# Substitutions in a nanobody against a bacterial pyridoxal-phosphate dependent enzyme

An arginine in a loop of the target, flanked by aspartates, was the most distinctive residue of the site. The target was a bacterial pyridoxal-phosphate dependent enzyme, possibly a single domain of it, and the binder was a 120-residue nanobody.

Target sequence: MSPTTEVVCIQPSGAPALALSWRARSVVTTDRTDTIADGVAGRFPIAVVLQDLLAVADQVPLVEEASIKAGMRLLHRHAGLVVEPSAALGIAAILEDPSRYRGKRVVAVICGSNVLPDAFSAWIKD

Starting nanobody: QVQLQESGGGLVQAGGSLRLSCAASGRTDGLKMMAWFRQTPGKEREFVAAILLKYDLPLYADSVKGRLTISRGNAKNTVSLQMNVLKPDDTAVYYCAASSEIDLRGYFYWGQGTQVTVSS

Backbone model:
């Protein structure tokens, strides 16, 4: 394996335009999104952003809403963090495909806690 | 294992409209996406539009945004492509496609294609 760090950019399945643009190597747009992770819910990737992503990211997986909520719950339960949904995308990706990361040193960026308490409570109670 | 049947192609004047339809049959329970591609002679197939079946969520090539609309049909496992304000450049064979992956460069089952011809 190359000693280079693998960069994984996680997107929700309900806002897939950037991930599909990356996979297609061309701009793909949508007229709506359906995700609680609204901080990453881009509908119209611009060419400059896509070009940068193509240069940096090794993978752009899509994660499901249930996994985003499970990630938020796990961060709260085990680290005491109240995070907004987009901050839990990295954990959601690990939850969905643990074998992808087994035996590797993983850094997940947990950024953002701009969330209303009632919304947070409703999302994690499952 | 998946069969796709397109309909609705034909000849139309520039500025006109057509509605393409596609029905999937066979082993459809694993499908995640249905899509339309098109191909002109001497060129590779190009993506036009897709819909994620779970989310009923449309995606478009940037070149067709605003003029073409993909939607689920009324019947199970059907999609339609509403094509408005057609231009001669839209002339192509349109292929319906379906995939168990959310990846436009992934594996697709393909229909036989339907000709759309837009006269100037």
């Amino acid at each position: 394996m190359s000693p280079t760090t693998e960069v994984v950019c996680i997107q929700p399945s309900g806002a897939p335009a950037l991930a599909l643009s990356w996979r297609a190597r061309s701009v793909v747009t949508t007229d709506r999104t359906d995700t609680i992770a609204d901080g990453v819910a881009g509908r119209f990737p611009i060419a400059v952003v896509l070009q940068d992503l193509l240069a940096v990211a090794d993978q752009v997986p899509l994660v499901e809403e249930a996994s985003i909520k499970a990630g938020m719950r796990l961060l709260h339960r085990h680290a005491g963090l109240v995070v907004e949904p987009s901050a839990a995308l990295g954990i959601a990706a690990i939850l969905e495909d643990p074998s992808r990361y087994r035996g590797k040193r993983v850094v997940a960026v947990i950024c953002g806690s701009n969330v209303l308490p009632d919304a947070f409570s409703a999302w994690i109670k499952d | 294992q998946v069969q796709l049947q397109e309909s609705g192609g034909g000849l139309v004047q520039a500025g006109g409209s057509l509605r393409l339809s596609c029905a999937a049959s066979g082993r459809t329970d694993g499908l995640k996406m249905m899509a339309w591609f098109r191909q002109t002679p001497g060129k590779e197939r190009e993506f036009v539009a897709a819909i994620l079946l779970k989310y009923d969520l449309p995606l478009y090539a940037d070149s067709v945004k605003g003029r073409l609309t993909i939607s689920r049909g009324n019947a199970k496992n059907t999609v339609s492509l509403q094509m408005n304000v057609l231009k001669p450049d839209d002339t192509a064979v349109y292929y319906c496609a379906a995939s168990s992956e959310i990846d436009l460069r992934g594996y697709f089952y393909w229909g036989q294609g339907t000709q759309v011809t837009v006269s100037s």

All structures and binding outcomes here were computational estimates, and none was measured. Numbering is sequential along each chain and follows no antibody scheme.

At the start, the binder's CDR2 loop lay against target residues S13 to L20, E64 and the loop bearing that arginine, R32. CDR3 met the target helix around L20, R23 and A24, and framework residues touched target V27 to T29. Each step altered the parent sequence, meaning the best design up to that point. Substitutions always refer to the binder.

## Step 1: K54→R and D103→T

K54 in CDR2 formed a salt bridge with target E64, and D103 in CDR3 lay against target R23. Predicted binding fell steeply after these substitutions, and the parent was kept. No reliable complex emerged. Arginine preserves the positive charge but changes its shape and reach, while threonine removes a negative charge beside R23. Either could have mattered.

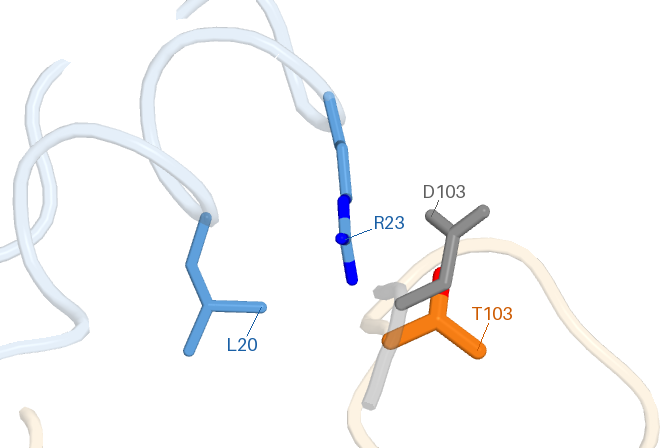
D103→T beside target L20 and R23, with the old side chain in gray, the new one in orange and target residues in blue. These views use one predicted model apiece and draw its polar contacts as dashes; the discussion ignores those that don't recur across predictions.

## Step 2: D56→N and L57→I

In CDR2, D56 held target R32 through a salt bridge and a backbone hydrogen bond, while L57 rested on target G14, P16, T30 and T33. The new form was predicted to perform better and became the parent sequence.

N56 gave up the salt bridge but kept the hydrogen bond, I57 stayed on G14 and P16, and binder Y55 gained a backbone hydrogen bond to R32. Isoleucine branches closer to the backbone than leucine and may have steadied the loop, although the pair could not be separated.

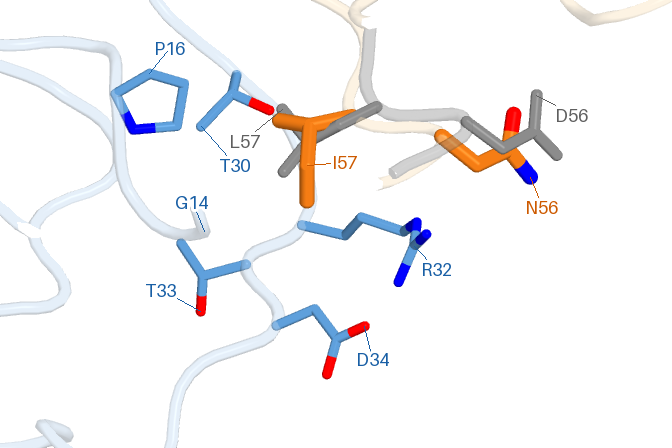
L57→I and D56→N near target G14, P16, T30, R32 and T33.

## Step 3: Y55→I and P58→L

Y55 in CDR2 covered target S13, G14 and E64 and hydrogen-bonded to E64 and R32. The backbone of P58 bonded to target T30. The variant's modelled grip loosened, so the parent stayed.

I55 kept only the backbone bond to R32. L58 shifted to target D31 and binder I57 touched T30, while binder L59 lost target P16 and A17. Removing the tyrosine ring and the rigid proline together probably let the loop slip.

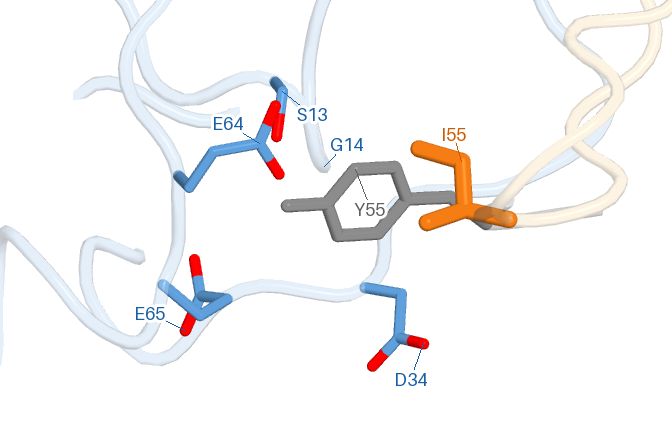
Y55→I near target S13, G14, E64 and E65.

## Step 4: D103→Q and R105→V

In CDR3, D103 touched target R23, and R105 lay on target A24, close to the like charge of target R25. These substitutions weakened the predicted interaction and were dropped. Q103 only grazed target L20, and V105 scarcely reached R23 and A24. Any relief of charge repulsion was apparently outweighed by poorer contact with the helix.

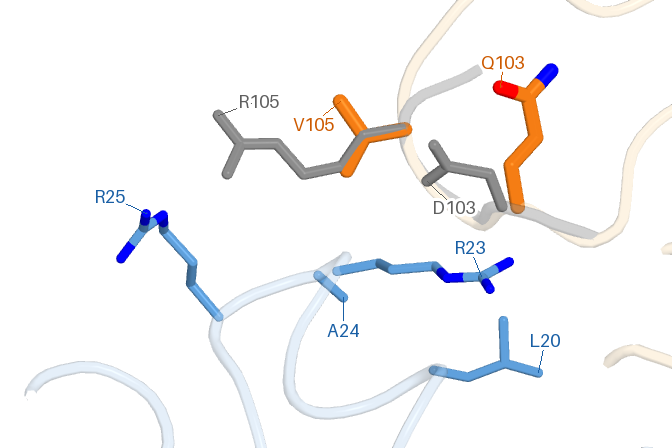
R105→V and D103→Q along target L20, R23, A24 and R25.

## Step 5: N56→D and R105→L

N56 made a backbone hydrogen bond to target R32, and R105 sat on target A24 near R25. Computed binding moved neither clearly up nor down, and the parent was retained.

D56 restored the salt bridge, and L105 covered A24 without the charge clash. Both looked favorable, so the contacts did not explain the tie. An exposed salt bridge can be worth little, because its partners must give up water to form it.

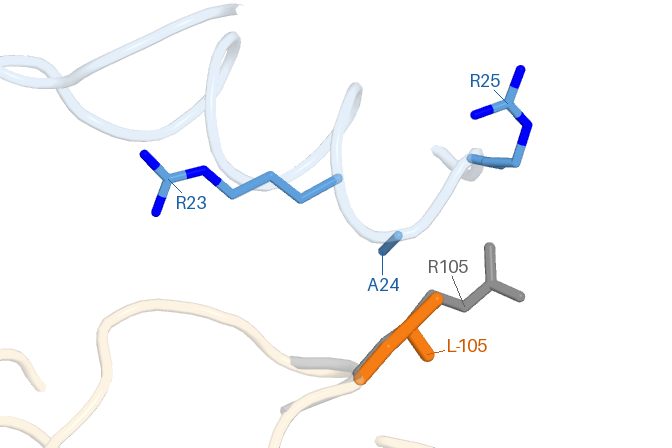
R105→L beside target R23, A24 and R25.

## Step 6: N56→Q and L59→W

N56 bonded through its backbone to target R32, and L59 in CDR2 filled a hydrophobic patch of target P16, A17, L20 and V28. This form was predicted to perform worse than the parent and was set aside.

Q56 kept its bond, but W59 traded P16 and A17 for T30. New contacts appeared with target D31 and E65, while binder F47 left V28, P58 lost its bond to T30, and Y60 lost its backbone pairing with T29. The bulky indole probably displaced the framework from that target loop.

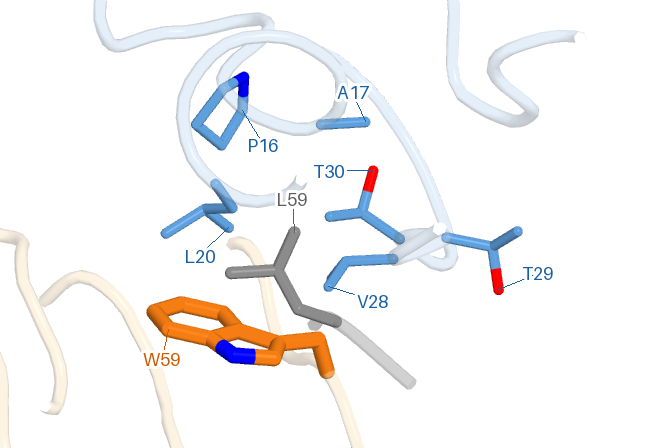
L59→W among target P16, A17, L20, V28, T29 and T30.

## Step 7: I57→L and I102→D

I57 touched target G14 and P16. I102 in CDR3 nestled against target L20 and L62, with a backbone hydrogen bond to R23. The predicted grip loosened drastically, and the parent stood. No dependable pose was found. Leucine at 57 had docked in the starting design, so placing a carboxylate against hydrophobic side chains was the likelier problem.

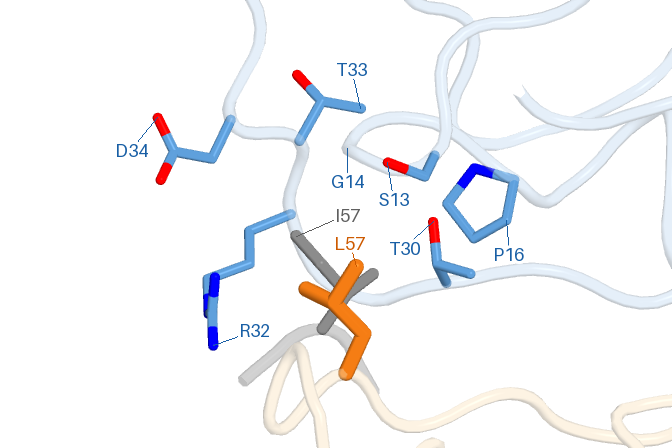
I57→L near target G14, P16, T30, R32 and T33.

## Step 8: I102→W and R105→Y

I102 contacted target L20, L62 and R23, while R105 rested on target A24. The aromatic pair greatly weakened the modelled interaction and was discarded.

W102 kept L62 and the bond to R23 but exchanged L20 for S13, and Y105 stayed on A24. Binder L52 picked up L20, but D103 lost R23, L104 lost A24 and L59 lost P16. The large rings seemed to keep CDR3 from lying closely along the helix.

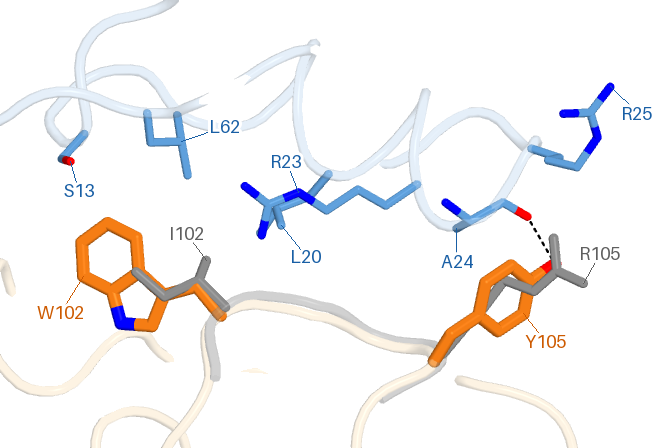
I102→W and R105→Y near target S13, L20, R23, A24 and L62.

## Step 9: L52→F and P58→T

L52 in CDR2 leaned on target P16, and the backbone of P58 bonded to target T30. Predicted binding dropped sharply, leaving the parent in place. Without a trustworthy pose, crowding by phenylalanine and extra flexibility from losing proline both remained possible causes.

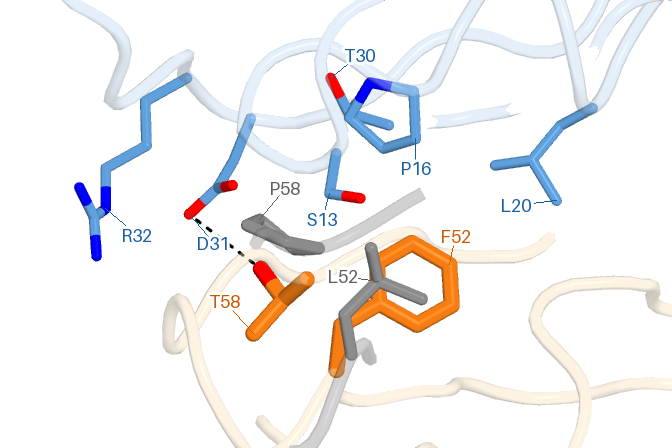
P58→T and L52→F near target P16, L20, T30, D31 and R32.

## Step 10: K54→Y and I57→Q

K54 paired with target E64, and I57 covered target G14 and P16. This form fared far worse in the prediction and was not kept. Its placement was too uncertain to read contacts from. Tyrosine could not replace the charge pairing, and glutamine brought a polar amide to a largely nonpolar surface, so both may have contributed.

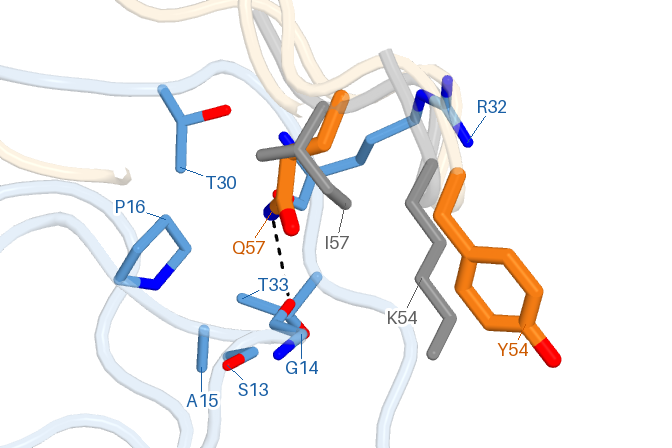
I57→Q and K54→Y near target S13, G14, P16 and R32.

## Step 11: K54→W and Y55→F

K54 and Y55 both engaged target E64, by a salt bridge and a hydrogen bond respectively. The variant's computed grip slackened severely, and the parent remained. No credible complex formed in the model. Removing both the lysine charge and the tyrosine hydroxyl plausibly left E64 without its partners.

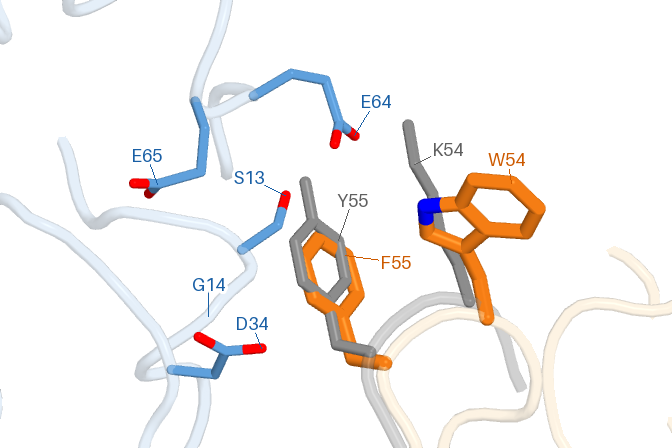
Y55→F and K54→W near target S13, G14, E64 and E65.

## Step 12: L52→H and Y55→R

L52 touched target P16, while Y55 spanned target S13, G14 and E64. These substitutions heavily weakened the predicted interaction and were abandoned. The pose was unresolved. Arginine might in principle pair with E64, but it may have been a poor replacement for the flat ring, and histidine added a polar ring beside P16.

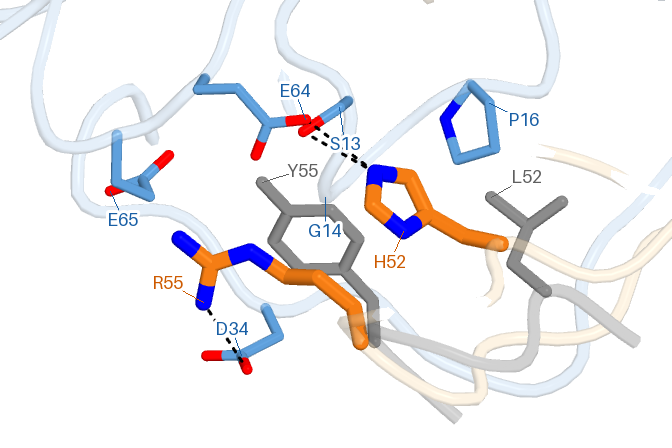
Y55→R and L52→H near target S13, G14, P16 and E64.

## Step 13: Y55→F and D103→W

Y55 hydrogen-bonded to target E64, and D103 lay against target R23. Modelled binding went far down, so the parent was unchanged. No convincing pose resulted. The repeat of step 11's result cast suspicion on losing the hydroxyl, but the bulk of W103 could equally have been responsible.

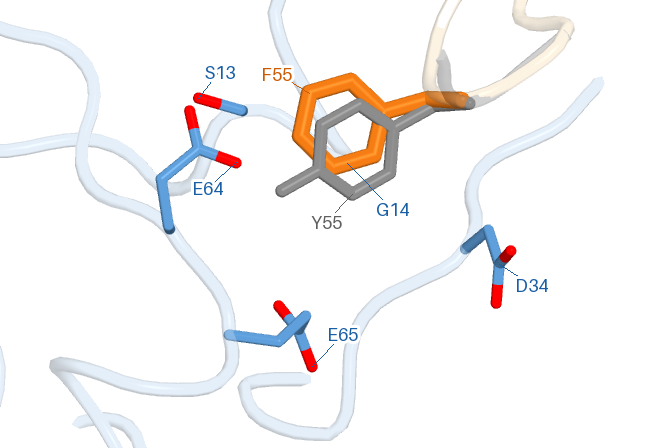
Y55→F, laid onto the parent's pose, near target S13, G14, E64 and E65.

## Step 14: Y55→D and I57→L

Y55 lay across target S13, G14 and E64, and I57 touched target G14 and P16. The new form was predicted to perform much worse and was not carried forward.

D55 kept only its backbone bond to R32, and L57 rested on P16 and R32. Binder L52 and L59 both left P16, L59 also left A17, and binder K65 met target F44. A short acid near E64 probably added repulsion to the loss of the ring, shifting the binder.

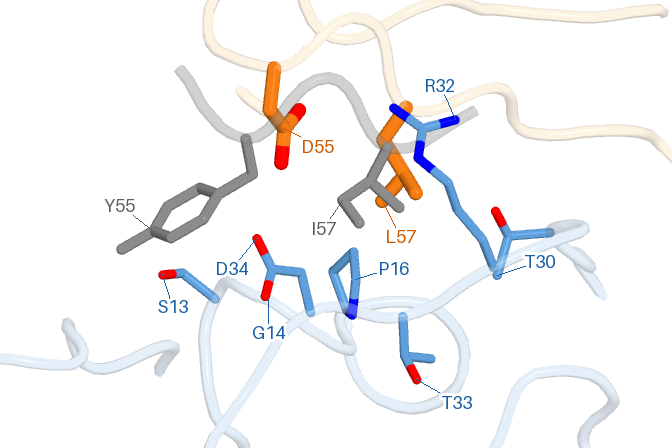
I57→L and Y55→D near target S13, G14, P16 and R32.

## Step 15: L59→K and D103→G

L59 occupied the patch of target P16, A17, L20 and V28, and D103 touched target R23. The predicted grip loosened greatly, and the parent held. No pose could be trusted. Burying lysine's charge in that patch would be costly, and glycine may also have made CDR3 too mobile.

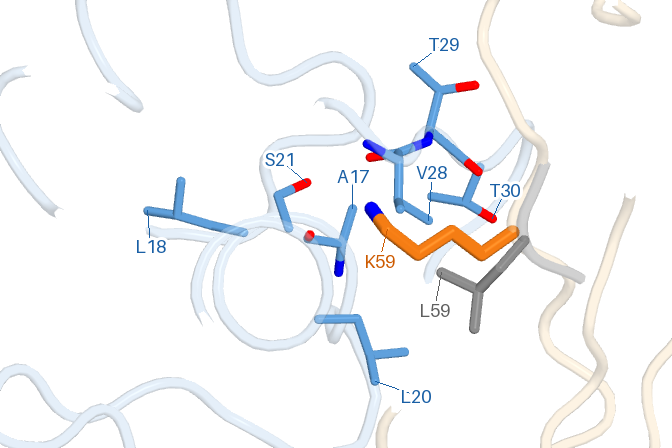
L59→K, laid onto the parent's pose, near target A17, L20, V28 and T30.

## Step 16: L52→A and R105→M

L52 rested on target P16, and R105 lay on target A24 near the positive R25. These substitutions strengthened the predicted interaction, and the variant became the parent sequence.

A52 only brushed P16, and M105 covered A24 without a charge. Binder Y55 gained contact with target E65 and a hydrogen bond to its backbone. The smaller residue at 52 may have let CDR2 settle closer. Methionine may also have helped, but removing the same charge had brought no net gain in steps 4, 5 or 8, and neither substitution was tested alone.

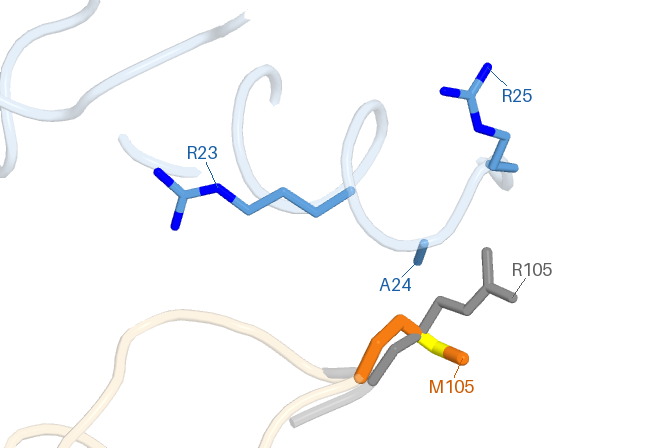
R105→M beside target R23, A24 and R25.

## Step 17: N56→Y and I57→L

N56 bonded through its backbone to target R32, and I57 now touched target G14, P16, R32 and T33. Computed binding fell far below that of the new parent, which was kept. No reliable placement emerged. Tyrosine may have been too large for this stretch of CDR2, and leucine may have undone a closer fit.

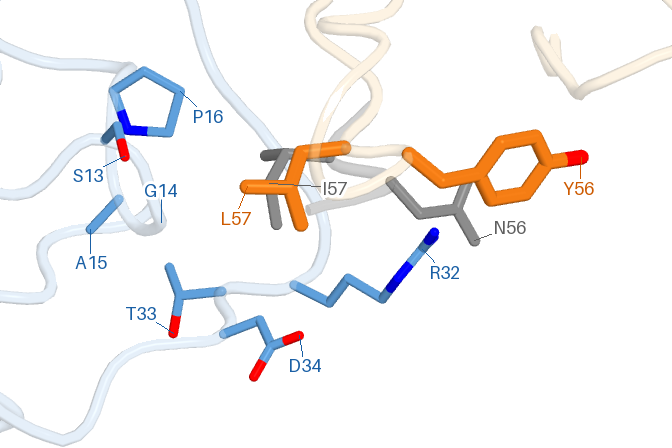
I57→L and N56→Y near target G14, P16, R32 and T33.

## Step 18: L59→S and D103→E

L59 sat among target P16, A17, L20 and V28, and D103 met target R23. This form was predicted to perform far worse than the parent and was dropped. The complex was again unresolved. Glutamate conserved the charge at 103, so leaving the hydrophobic patch unfilled by the small, polar serine seemed the likelier cause.

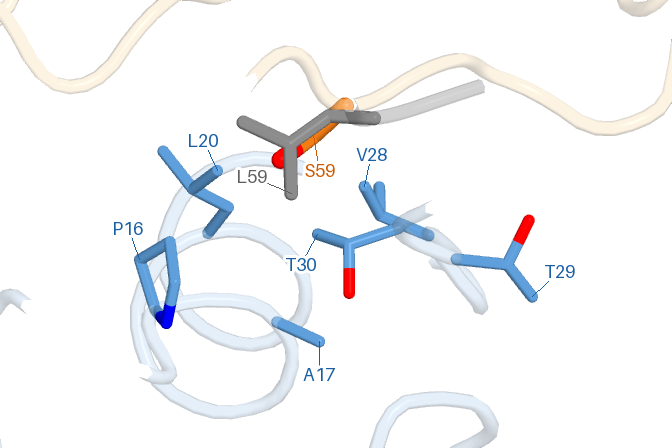
L59→S among target P16, A17, L20, V28, T29 and T30.

## What the target wants from a binder

The best design came from step 16 and carried L52→A, D56→N, L57→I and R105→M. Its predicted binding was far better than that of the start, with moderate confidence in the modelled interface.

Final nanobody: QVQLQESGGGLVQAGGSLRLSCAASGRTDGLKMMAWFRQTPGKEREFVAAIALKYNIPLYADSVKGRLTISRGNAKNTVSLQMNVLKPDDTAVYYCAASSEIDLMGYFYWGQGTQVTVSS

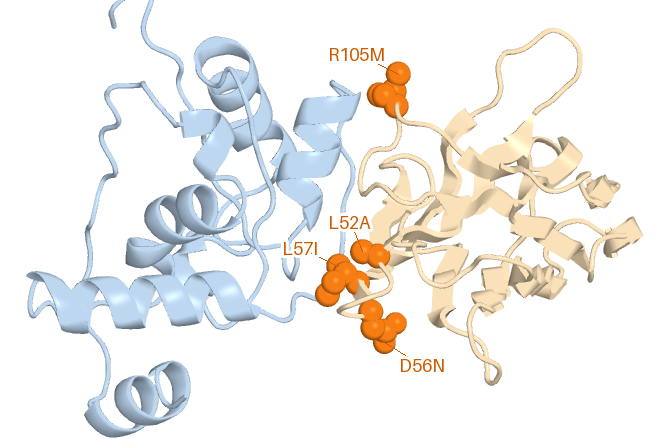
The whole final complex, with the target in pale blue, the binder in pale orange and the side chains that differ from the start as orange spheres.

Because substitutions always came in pairs, preferences at single positions were inferences. The predictions favored medium-sized aliphatic side chains at the core of the interface: binder I57 on target G14 and P16, L59 on P16, A17, L20 and V28, and I102 on L20 and L62. At the polar edge, they favored K54 and Y55 against target E64, and D103 beside target R23.

Along the target loop from T29 to R32, the favored designs kept backbone hydrogen bonds from binder Y55, N56, P58 and Y60, with framework F47 on V28. A salt bridge to R32 appeared optional, so either asparagine or aspartate could serve at 56. A small residue at 52 and a flexible, uncharged one at 105 were favored as a pair.

The predictions argued against charged, polar or bulky aromatic residues at 57, 59 and 102 wherever these were tried, against rings at 52, and against replacing K54, Y55, P58 or D103.